# Side-chain substitutions in a minibinder against methylated-DNA--[protein]-cysteine S-methyltransferase

The target was methylated-DNA--[protein]-cysteine S-methyltransferase.

Target sequence: MPKPTPSLNKLRQSAPICLSNFALTVLAKTALIPAGRVTTYGELAAAAGRAGAARAVGNILHKNPFAPAVPCHRVVGAGGRVGGFATGARRKRLLLRREGVHCRADWVDLDRYGYRFNALTR

Starting binder sequence: MLSKKQKLQILEALFKLLEKSTEPKSWIEVLEFISKYLVEDEEQKENFKEVIKAFKNIDSEELKEDLRILVKRMIKQAIDELKEEIEEEEENQ

In silico complex, binder last:
């Protein structure tokens, strides 16, 4: 595996994230997803208080200033689709595989690997 | 220029300071130090500015605690990555 670079080789061109209350809630919920588990953008949006805001969640995770420590790779599309709003599916599958999540082509089995947020954890 | 081992020592000391305090002033000072002396990438420096801005502007103590947890995860990840890089360099000698 190539070693992680110290971030000197690739510059991001997008504007920095606005860390609104919703963005922080999304990032905090994402941080709760343990290695070996996944959730969907829609479930994360609902857990963060805005059901139906899956696209906004994807935009927040794309600009995640806490990457890789806040694990946006553990958030997948509807039905377990690995592609979607985040970085390329190949890297996401590799990271998930290292954590013990098996991908069949571009799909993760949500019955096996799905993570459900507890209403009591905020 | 700081070596990887020097950066690691500094980050570990700063992480211990953050574990001891929830005061926004202490957190802002640590983040400003990291951004100025330990981060070379300009986009990452901008991300730190946005994090510092969030500490100043959030009214909710729950969200402040969430932000502290996120920042500690980021610093811990950087520490772990430096340790791995140092170990790999020593194994390849």
């Amino acid at each position: 595996m190539p070693k992680p670079t110290p971030s000197l080789n690739k510059l991001r061109q997008s504007a920095p994230i606005c860390l609104s209350n919703f963005a922080l809630t999304v990032l905090a919920k994402t941080a709760l997803i343990p290695a070996g588990r996944v959730t969907t953008y829609g479930e994360l949006a609902a857990a963060a208080g805005r059901a139906g805001a899956a696209r906004a969640v994807g935009n927040i995770l794309h600009k995640n200033p806490f990457a890789p420590a806040v694990p946006c790779h553990r958030v997948v599309g509807a039905g377990g689709r690995v592609g979607g709003f985040a970085t390329g599916a190949r890297r996401k599958r590799l990271l998930l595989r290292r954590e013990g999540v098996h991908c069949r082509a571009d799909w993760v089995d949500l019955d096996r690997y799905g993570y459900r947020f507890n209403a009591l954890t905020r | 220029m700081l070596s990887k081992k020097q950066k690691l020592q500094i980050l570990e000391a700063l992480f211990k300071l953050l574990e001891k305090s929830t005061e926004p002033k202490s957190w802002i000072e640590v983040l400003e130090f990291i951004s100025k002396y330990l981060v070379e990438d300009e986009e990452q420096k901008e991300n730190f500015k946005e994090v510092i801005k969030a500490f100043k502007n959030i009214d909710s103590e729950e969200l402040k605690e969430d932000l502290r947890i996120l920042v500690k995860r980021m610093i811990k990840q950087a520490i772990d990555e430096l340790k791995e890089e140092i170990e790999e360099e020593e194994e390849n000698q």

All structures and effects described here were computed predictions, and none was measured in a laboratory.

## Helices 3 and 4 and the loop between them

The first variant changed binder isoleucine 58 to threonine, at a loop position that rested against target Leu24. Swapped into the starting design, the substitution was predicted to impair binding. No reliable pose emerged, perhaps because the smaller, polar threonine made a poor partner for leucine.

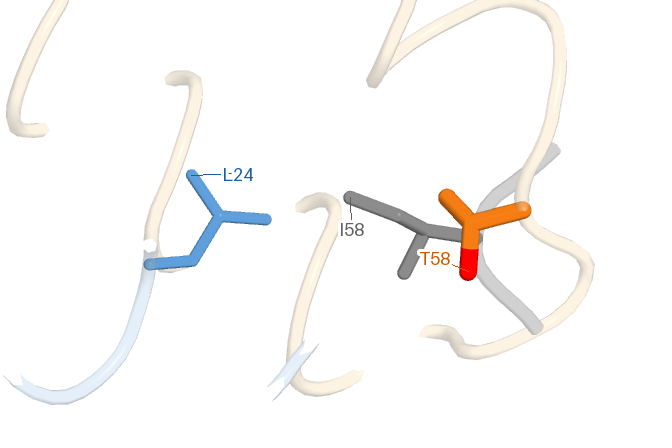
Isoleucine 58 to threonine near target Leu24, overlaid on the earlier pose, with the old side chain gray, the new one orange and target residues blue. Throughout, dashed lines are the polar contacts of just the one model drawn; the description keeps to bonds found in a majority of the models.

Binder glutamate 50 to methionine altered a helix 3 residue that only grazed target Pro16, Ile17 and Leu19. Modeling suggested that it loosened binding versus the current lead, still the starting design. The variant could not be placed with confidence, leaving no contacts to explain the loss.

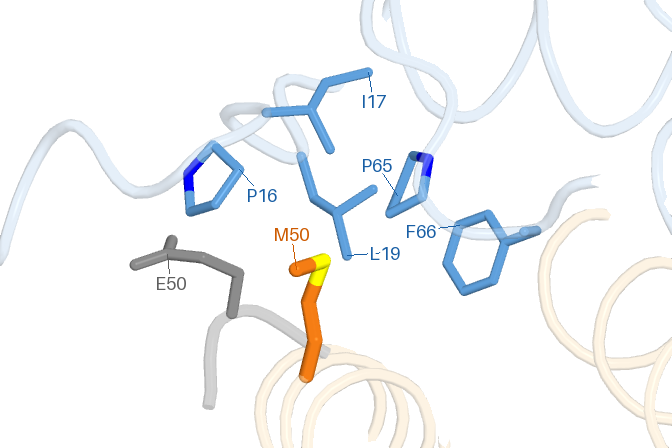
Glutamate 50 to methionine, with target Pro16, Ile17, Leu19, Pro65 and Phe66.

Two helix 4 substitutions came together, arginine 73 to valine and glutamate 88 to glutamine. Binder Arg73 had hydrogen-bonded to the backbone of target Ala31 and packed against Ala31 and Ala69, while Glu88 had no lasting contact. Compared with the current lead, the variant showed essentially no change in predicted affinity and was not kept.

Val73 lay against target Ala69 and Val70, and Gln88 stayed free. As the pose shifted, binder Asp66 gained a hydrogen bond to target Thr25 and binder Ile69 met target Ala28, but binder Val51 and Ile58 left target Phe66 and Leu24, respectively. Gains and losses may have canceled.

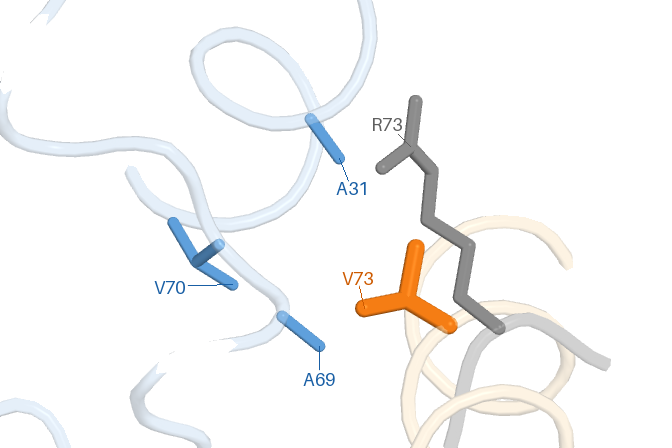
Arginine 73 to valine, with target Ala31, Ala69 and Val70.

Binder valine 51 to methionine replaced a helix 3 residue nestled against target Leu19 and Phe66. Its predicted effect on binding was unfavorable. No dependable pose was found, and the longer side chain may have been hard to fit where compact valine had sat.

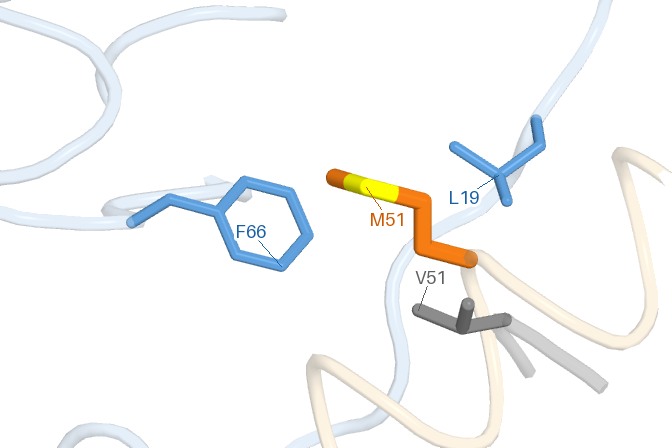
Valine 51 to methionine, with target Leu19 and Phe66.

Binder arginine 73 to alanine returned to the side chain that reached target Ala31 and Ala69. Introduced into the current lead, it was predicted to boost binding, and this variant became the lead. Ala73 only brushed those alanines. In the shifted pose, binder Asp66 met target Leu24 and hydrogen-bonded to Thr25, and binder Ile69 reached target Ala28, although binder Ile58 left target Leu24. Removing bulk probably let helix 4 settle differently. The valine variant had made similar gains, but had also given up the binder's Val51 contact with target Phe66.

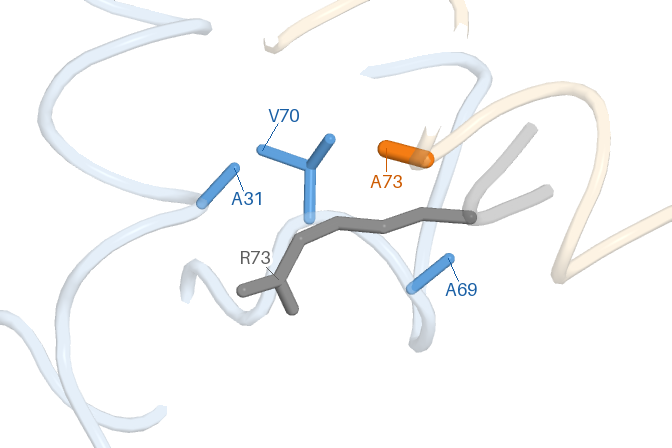
Arginine 73 to alanine, with target Ala31, Ala69 and Val70.

## The hydrophobic face and its surroundings

Binder leucine 70 to lysine changed a helix 4 residue that packed against target Leu24 and Phe66. The model suggested much looser binding than for the current lead. It offered no trustworthy pose, consistent with the high cost of burying a charge among nonpolar side chains.

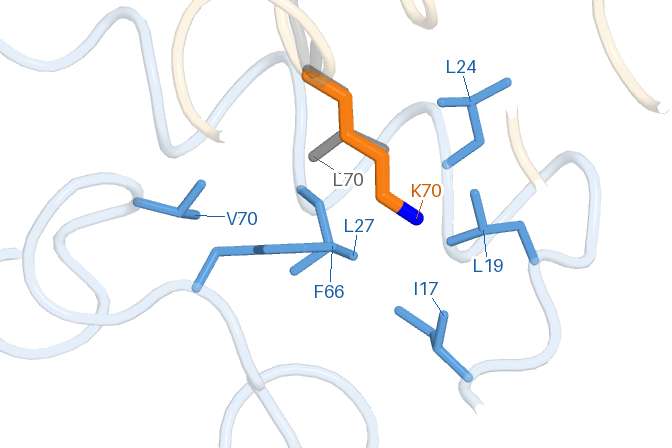
Leucine 70 to lysine, overlaid on the earlier pose, with target residues including Leu24, Leu27 and Phe66.

Leucine 70 to methionine altered the same binder contact with target Leu24 and Phe66. Relative to the current lead, this variant showed a loss of predicted affinity. Met70 kept both partners and added target Leu27, so the contacts alone did not explain the result. A flexible, unbranched chain may have paid more to be held in place.

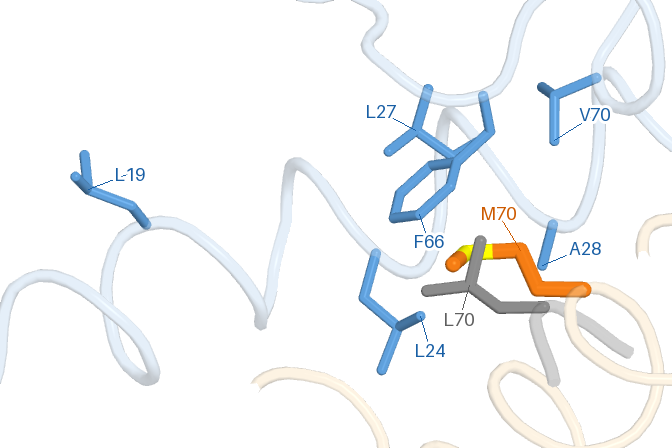
Leucine 70 to methionine, with target residues including Leu24, Leu27 and Phe66.

Binder proline 24 to threonine lay in helix 2, where the proline had no steady contact with the target. The computed effect on binding was favorable, and the substitution joined Ala73 in the current lead. Thr24 made no steady contact either, but the pose moved. Replacing a rigid proline may have acted indirectly through the binder's fold.

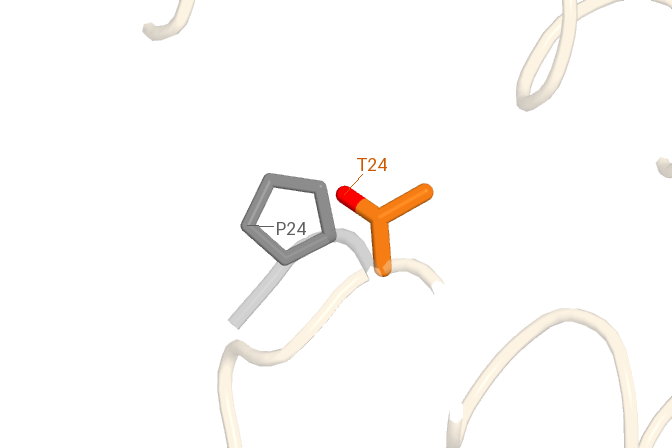
Proline 24 to threonine, with no target residue close enough to draw.

Glutamate 50 to aspartate was paired with methionine 74 to glutamate. Binder Glu50 now had no stable partner, whereas Met74 in helix 4 leaned on target Phe66. Placed in the current lead, the pair was predicted to impair binding severely. No confident pose remained. A charge beside the aromatic ring was a plausible cause, but this variant could not separate the two substitutions.

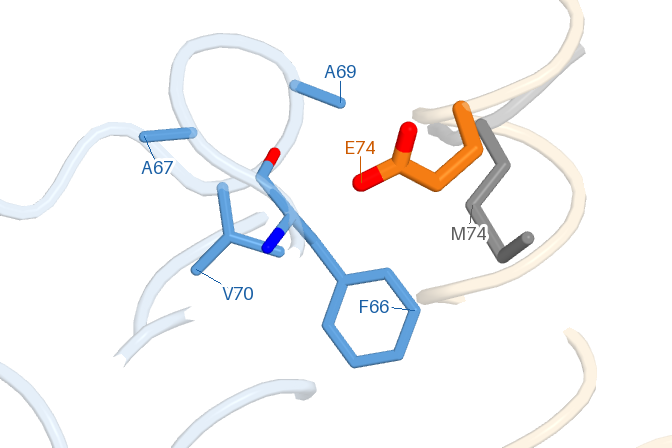
Methionine 74 to glutamate, overlaid on the earlier pose, with target Phe66, Ala67, Ala69 and Val70.

Leucine 70 to methionine was tried again, in a lead whose Leu70 touched only target Phe66. The modeled complex suggested that it loosened binding greatly. Met70 spread across target Leu24, Leu27, Ala28 and Phe66, while the pose shifted and binder Asp66 lost its packing against target Thr25. The longer chain may have gained its reach at the expense of the neighboring fit.

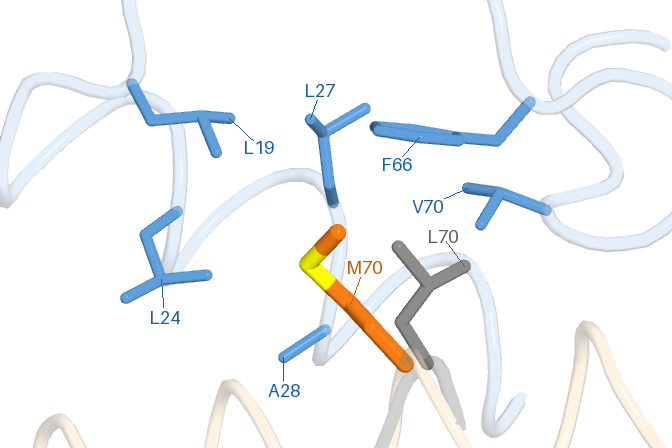
Leucine 70 to methionine, with target residues including Leu24, Leu27, Ala28 and Phe66.

The next variant combined glutamate 50 to methionine with leucine 70 to isoleucine. Binder Glu50 lacked a steady partner, and Leu70 touched target Phe66. Compared with the current lead, the variant showed a gain in predicted affinity, and both substitutions were carried forward.

Met50 covered target Ile17, Leu19, Pro65 and Phe66, and Ile70 met target Leu27, Ala28 and Phe66. The pose moved, and binder Gln77 left target Pro68. Nonpolar packing around target Phe66 from both helices probably helped, but neither substitution could be credited alone. Met50 by itself had fared worse in the starting design, so any benefit seemed to depend on context.

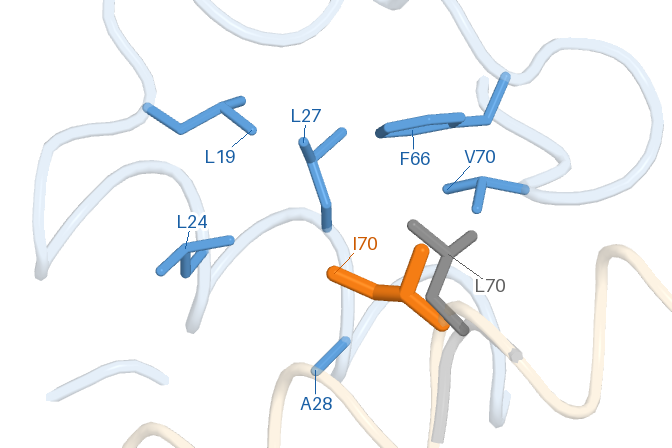
Leucine 70 to isoleucine, with target residues including Leu27, Ala28 and Phe66.

## Contacts near target Thr25 and Phe66, and the binder's periphery

Binder aspartate 66 to phenylalanine replaced a helix 4 residue that hydrogen-bonded to target Thr25 and packed against Thr25 and Ala28. The predicted effect on binding was unfavorable. The new ring touched both residues but could not form the hydrogen bond, which likely accounted for the loss.

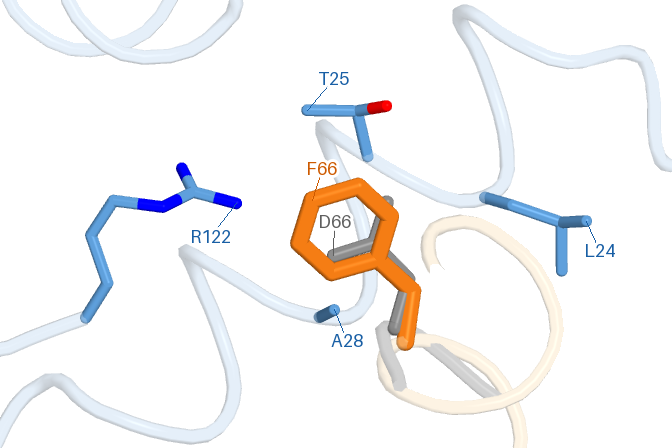
Aspartate 66 to phenylalanine, with target Leu24, Thr25, Ala28 and Arg122.

Binder methionine 74 to glutamate was then made alone, at the contact with target Phe66. Swapped into the current lead, it sharply impaired predicted binding. No reliable pose was obtained. This substitution was therefore damaging without Asp50, probably because a carboxylate gives up favorable hydration when pressed against a nonpolar ring.

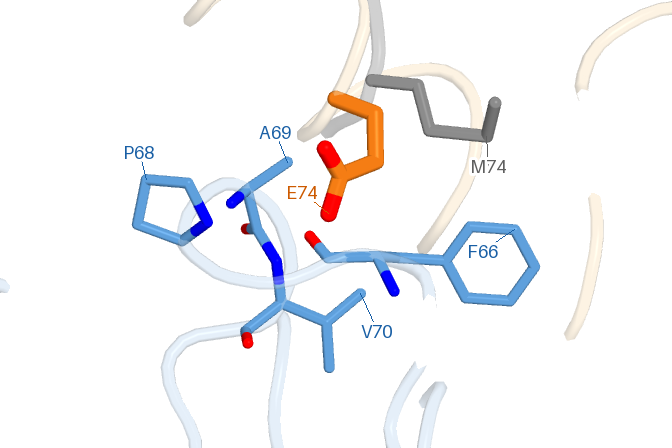
Methionine 74 to glutamate, overlaid on the earlier pose, with target Phe66, Pro68, Ala69 and Val70.

Binder asparagine 57 to threonine changed a helix 3 residue with no persistent target contact. Modeling suggested tighter binding than for the current lead, and the substitution was kept. Thr57 had no steady partner either, so the contacts left the gain unexplained.

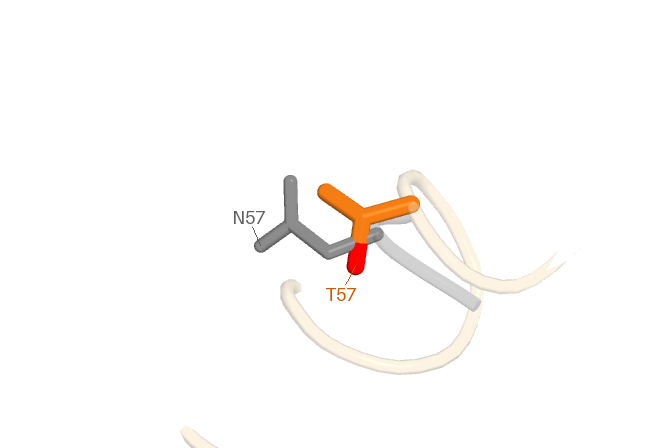
Asparagine 57 to threonine, with no target residue close enough to draw.

Aspartate 66 to phenylalanine was repeated in this background, where binder Asp66 still hydrogen-bonded to target Thr25 and touched Ala28. Against the current lead, the variant showed a loss of predicted affinity. The ring packed against both residues, and a shift brought binder Leu63 onto target Leu24. That extra packing apparently did not replace the hydrogen bond.

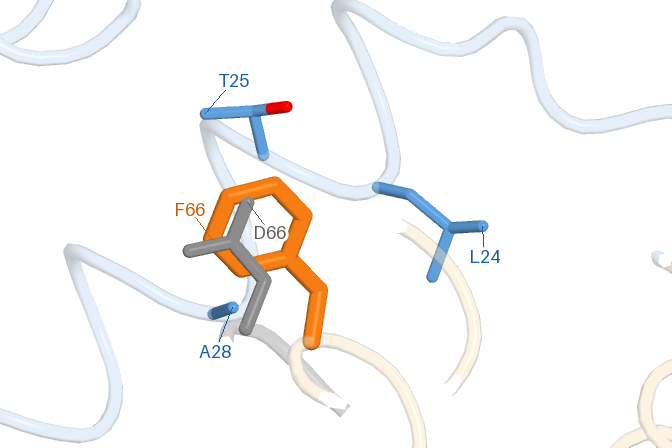
Aspartate 66 to phenylalanine, with target Leu24, Thr25 and Ala28.

## The edges of the interface

Binder glutamate 43 to proline altered a helix 3 residue that just grazed target Ser7. Its computed effect on binding was about neutral, and the current lead stayed. Pro43 had no lasting contact, while a shift brought binder Leu63 and Asp66 against target Leu24. The glutamate had probably contributed little in this pose.

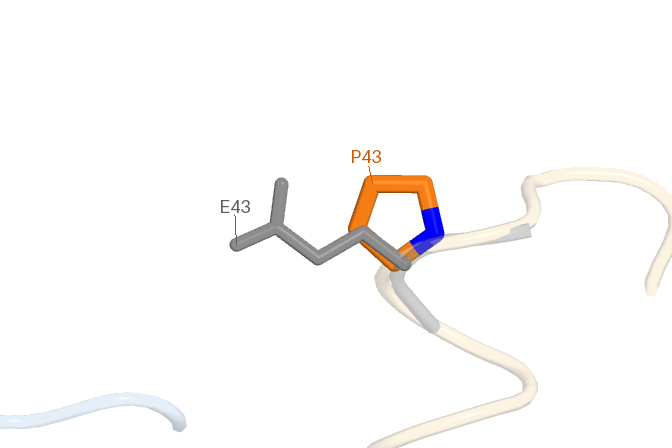
Glutamate 43 to proline, with the old binder overlaid on the new pose and no target residue close enough to draw.

Asparagine 47 to tryptophan came with glutamate 81 to glutamine. Binder Asn47 in helix 3 had hydrogen-bonded to the backbone of target Pro65 and packed against Phe66, while Glu81 in helix 4 had no steady partner. Introduced into the current lead, the pair was predicted to impair binding heavily.

Trp47 still touched target Phe66 but lost the hydrogen bond, and Gln81 stayed free. The pose shifted, bringing binder Leu63 and Asp66 to target Leu24 and binder Met74 to target Ala69. Meanwhile, binder Met50 left target Leu19 and binder Val51 left target Phe66. The bulky ring may have displaced helix 3, although neither substitution was tested alone.

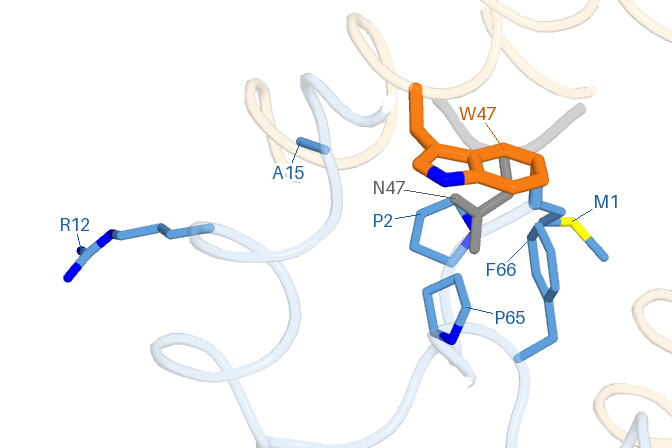
Asparagine 47 to tryptophan, with target residues including Arg12, Ala15, Pro65 and Phe66.

Aspartate 66 to isoleucine was combined with glutamine 77 to valine, both in helix 4. Binder Asp66 had bonded to target Thr25 and touched Ala28, and Gln77 had rested on target Pro68 and Ala69. The model suggested far looser binding than for the current lead. It gave no dependable pose. Losing the hydrogen bond would fit the phenylalanine results, but shortening residue 77 could also have contributed.

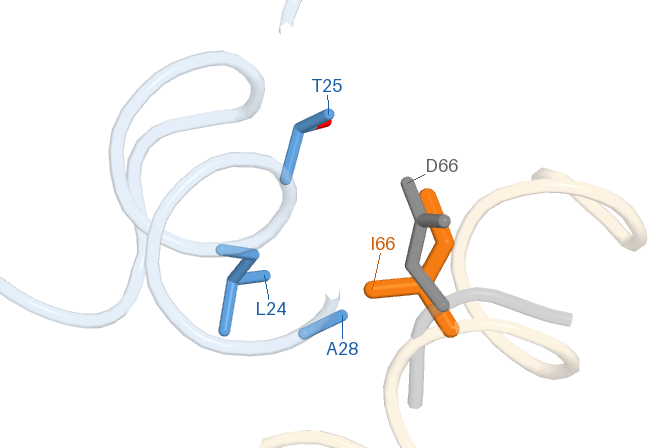
Aspartate 66 to isoleucine, with target Leu24, Thr25 and Ala28.

## What this target wants from a binder

The best design carried Thr24, Met50, Thr57, Ile70 and Ala73. It had a confidently modeled interface and was predicted to bind far better than the starting design.

Final binder sequence: MLSKKQKLQILEALFKLLEKSTETKSWIEVLEFISKYLVEDEEQKENFKMVIKAFKTIDSEELKEDLRIIVKAMIKQAIDELKEEIEEEEENQ

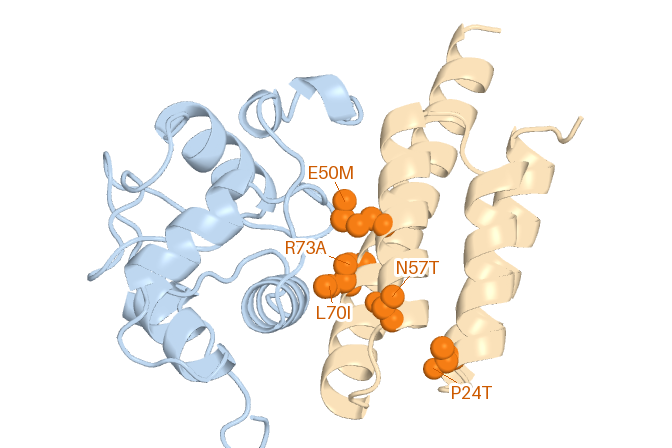
The final complex, with the target pale blue, the binder pale orange and side chains that differ from the start as orange spheres.

The predictions favored a nonpolar cluster around target Phe66, formed by binder Met50, Val51, Ile70 and Met74. Met50 also reached target Leu19 and Ile70 reached target Leu27 and Ala28, though these two were favored only as a pair. Binder Leu63, Leu67 and Ile69 extended the packing to target Asn21, Leu24, Ala28 and Leu32. Near target Ala69, the predictions preferred a small alanine at binder position 73, with Gln77 alongside on target Pro68 and Ala69.

Polar contacts bordered this cluster. The predictions favored keeping binder Asp66 for its hydrogen bond to target Thr25 and, less certainly, binder Asn47 for its bond to the target Pro65 backbone. Binder Glu62 formed a modeled salt bridge with target Arg122, which no variant tested. Threonines at binder positions 24 and 57 were favored without steady target contact.

The predictions argued against lysine at binder position 70, glutamate at 74, methionine at 51 or 70, and nonpolar replacements for Asp66. Threonine at 58 was disfavored in the starting design, as was a variant with tryptophan at 47 later on. Overall, they favored side chains that fit compactly and preserved neighboring contacts over those that merely touched more of the target.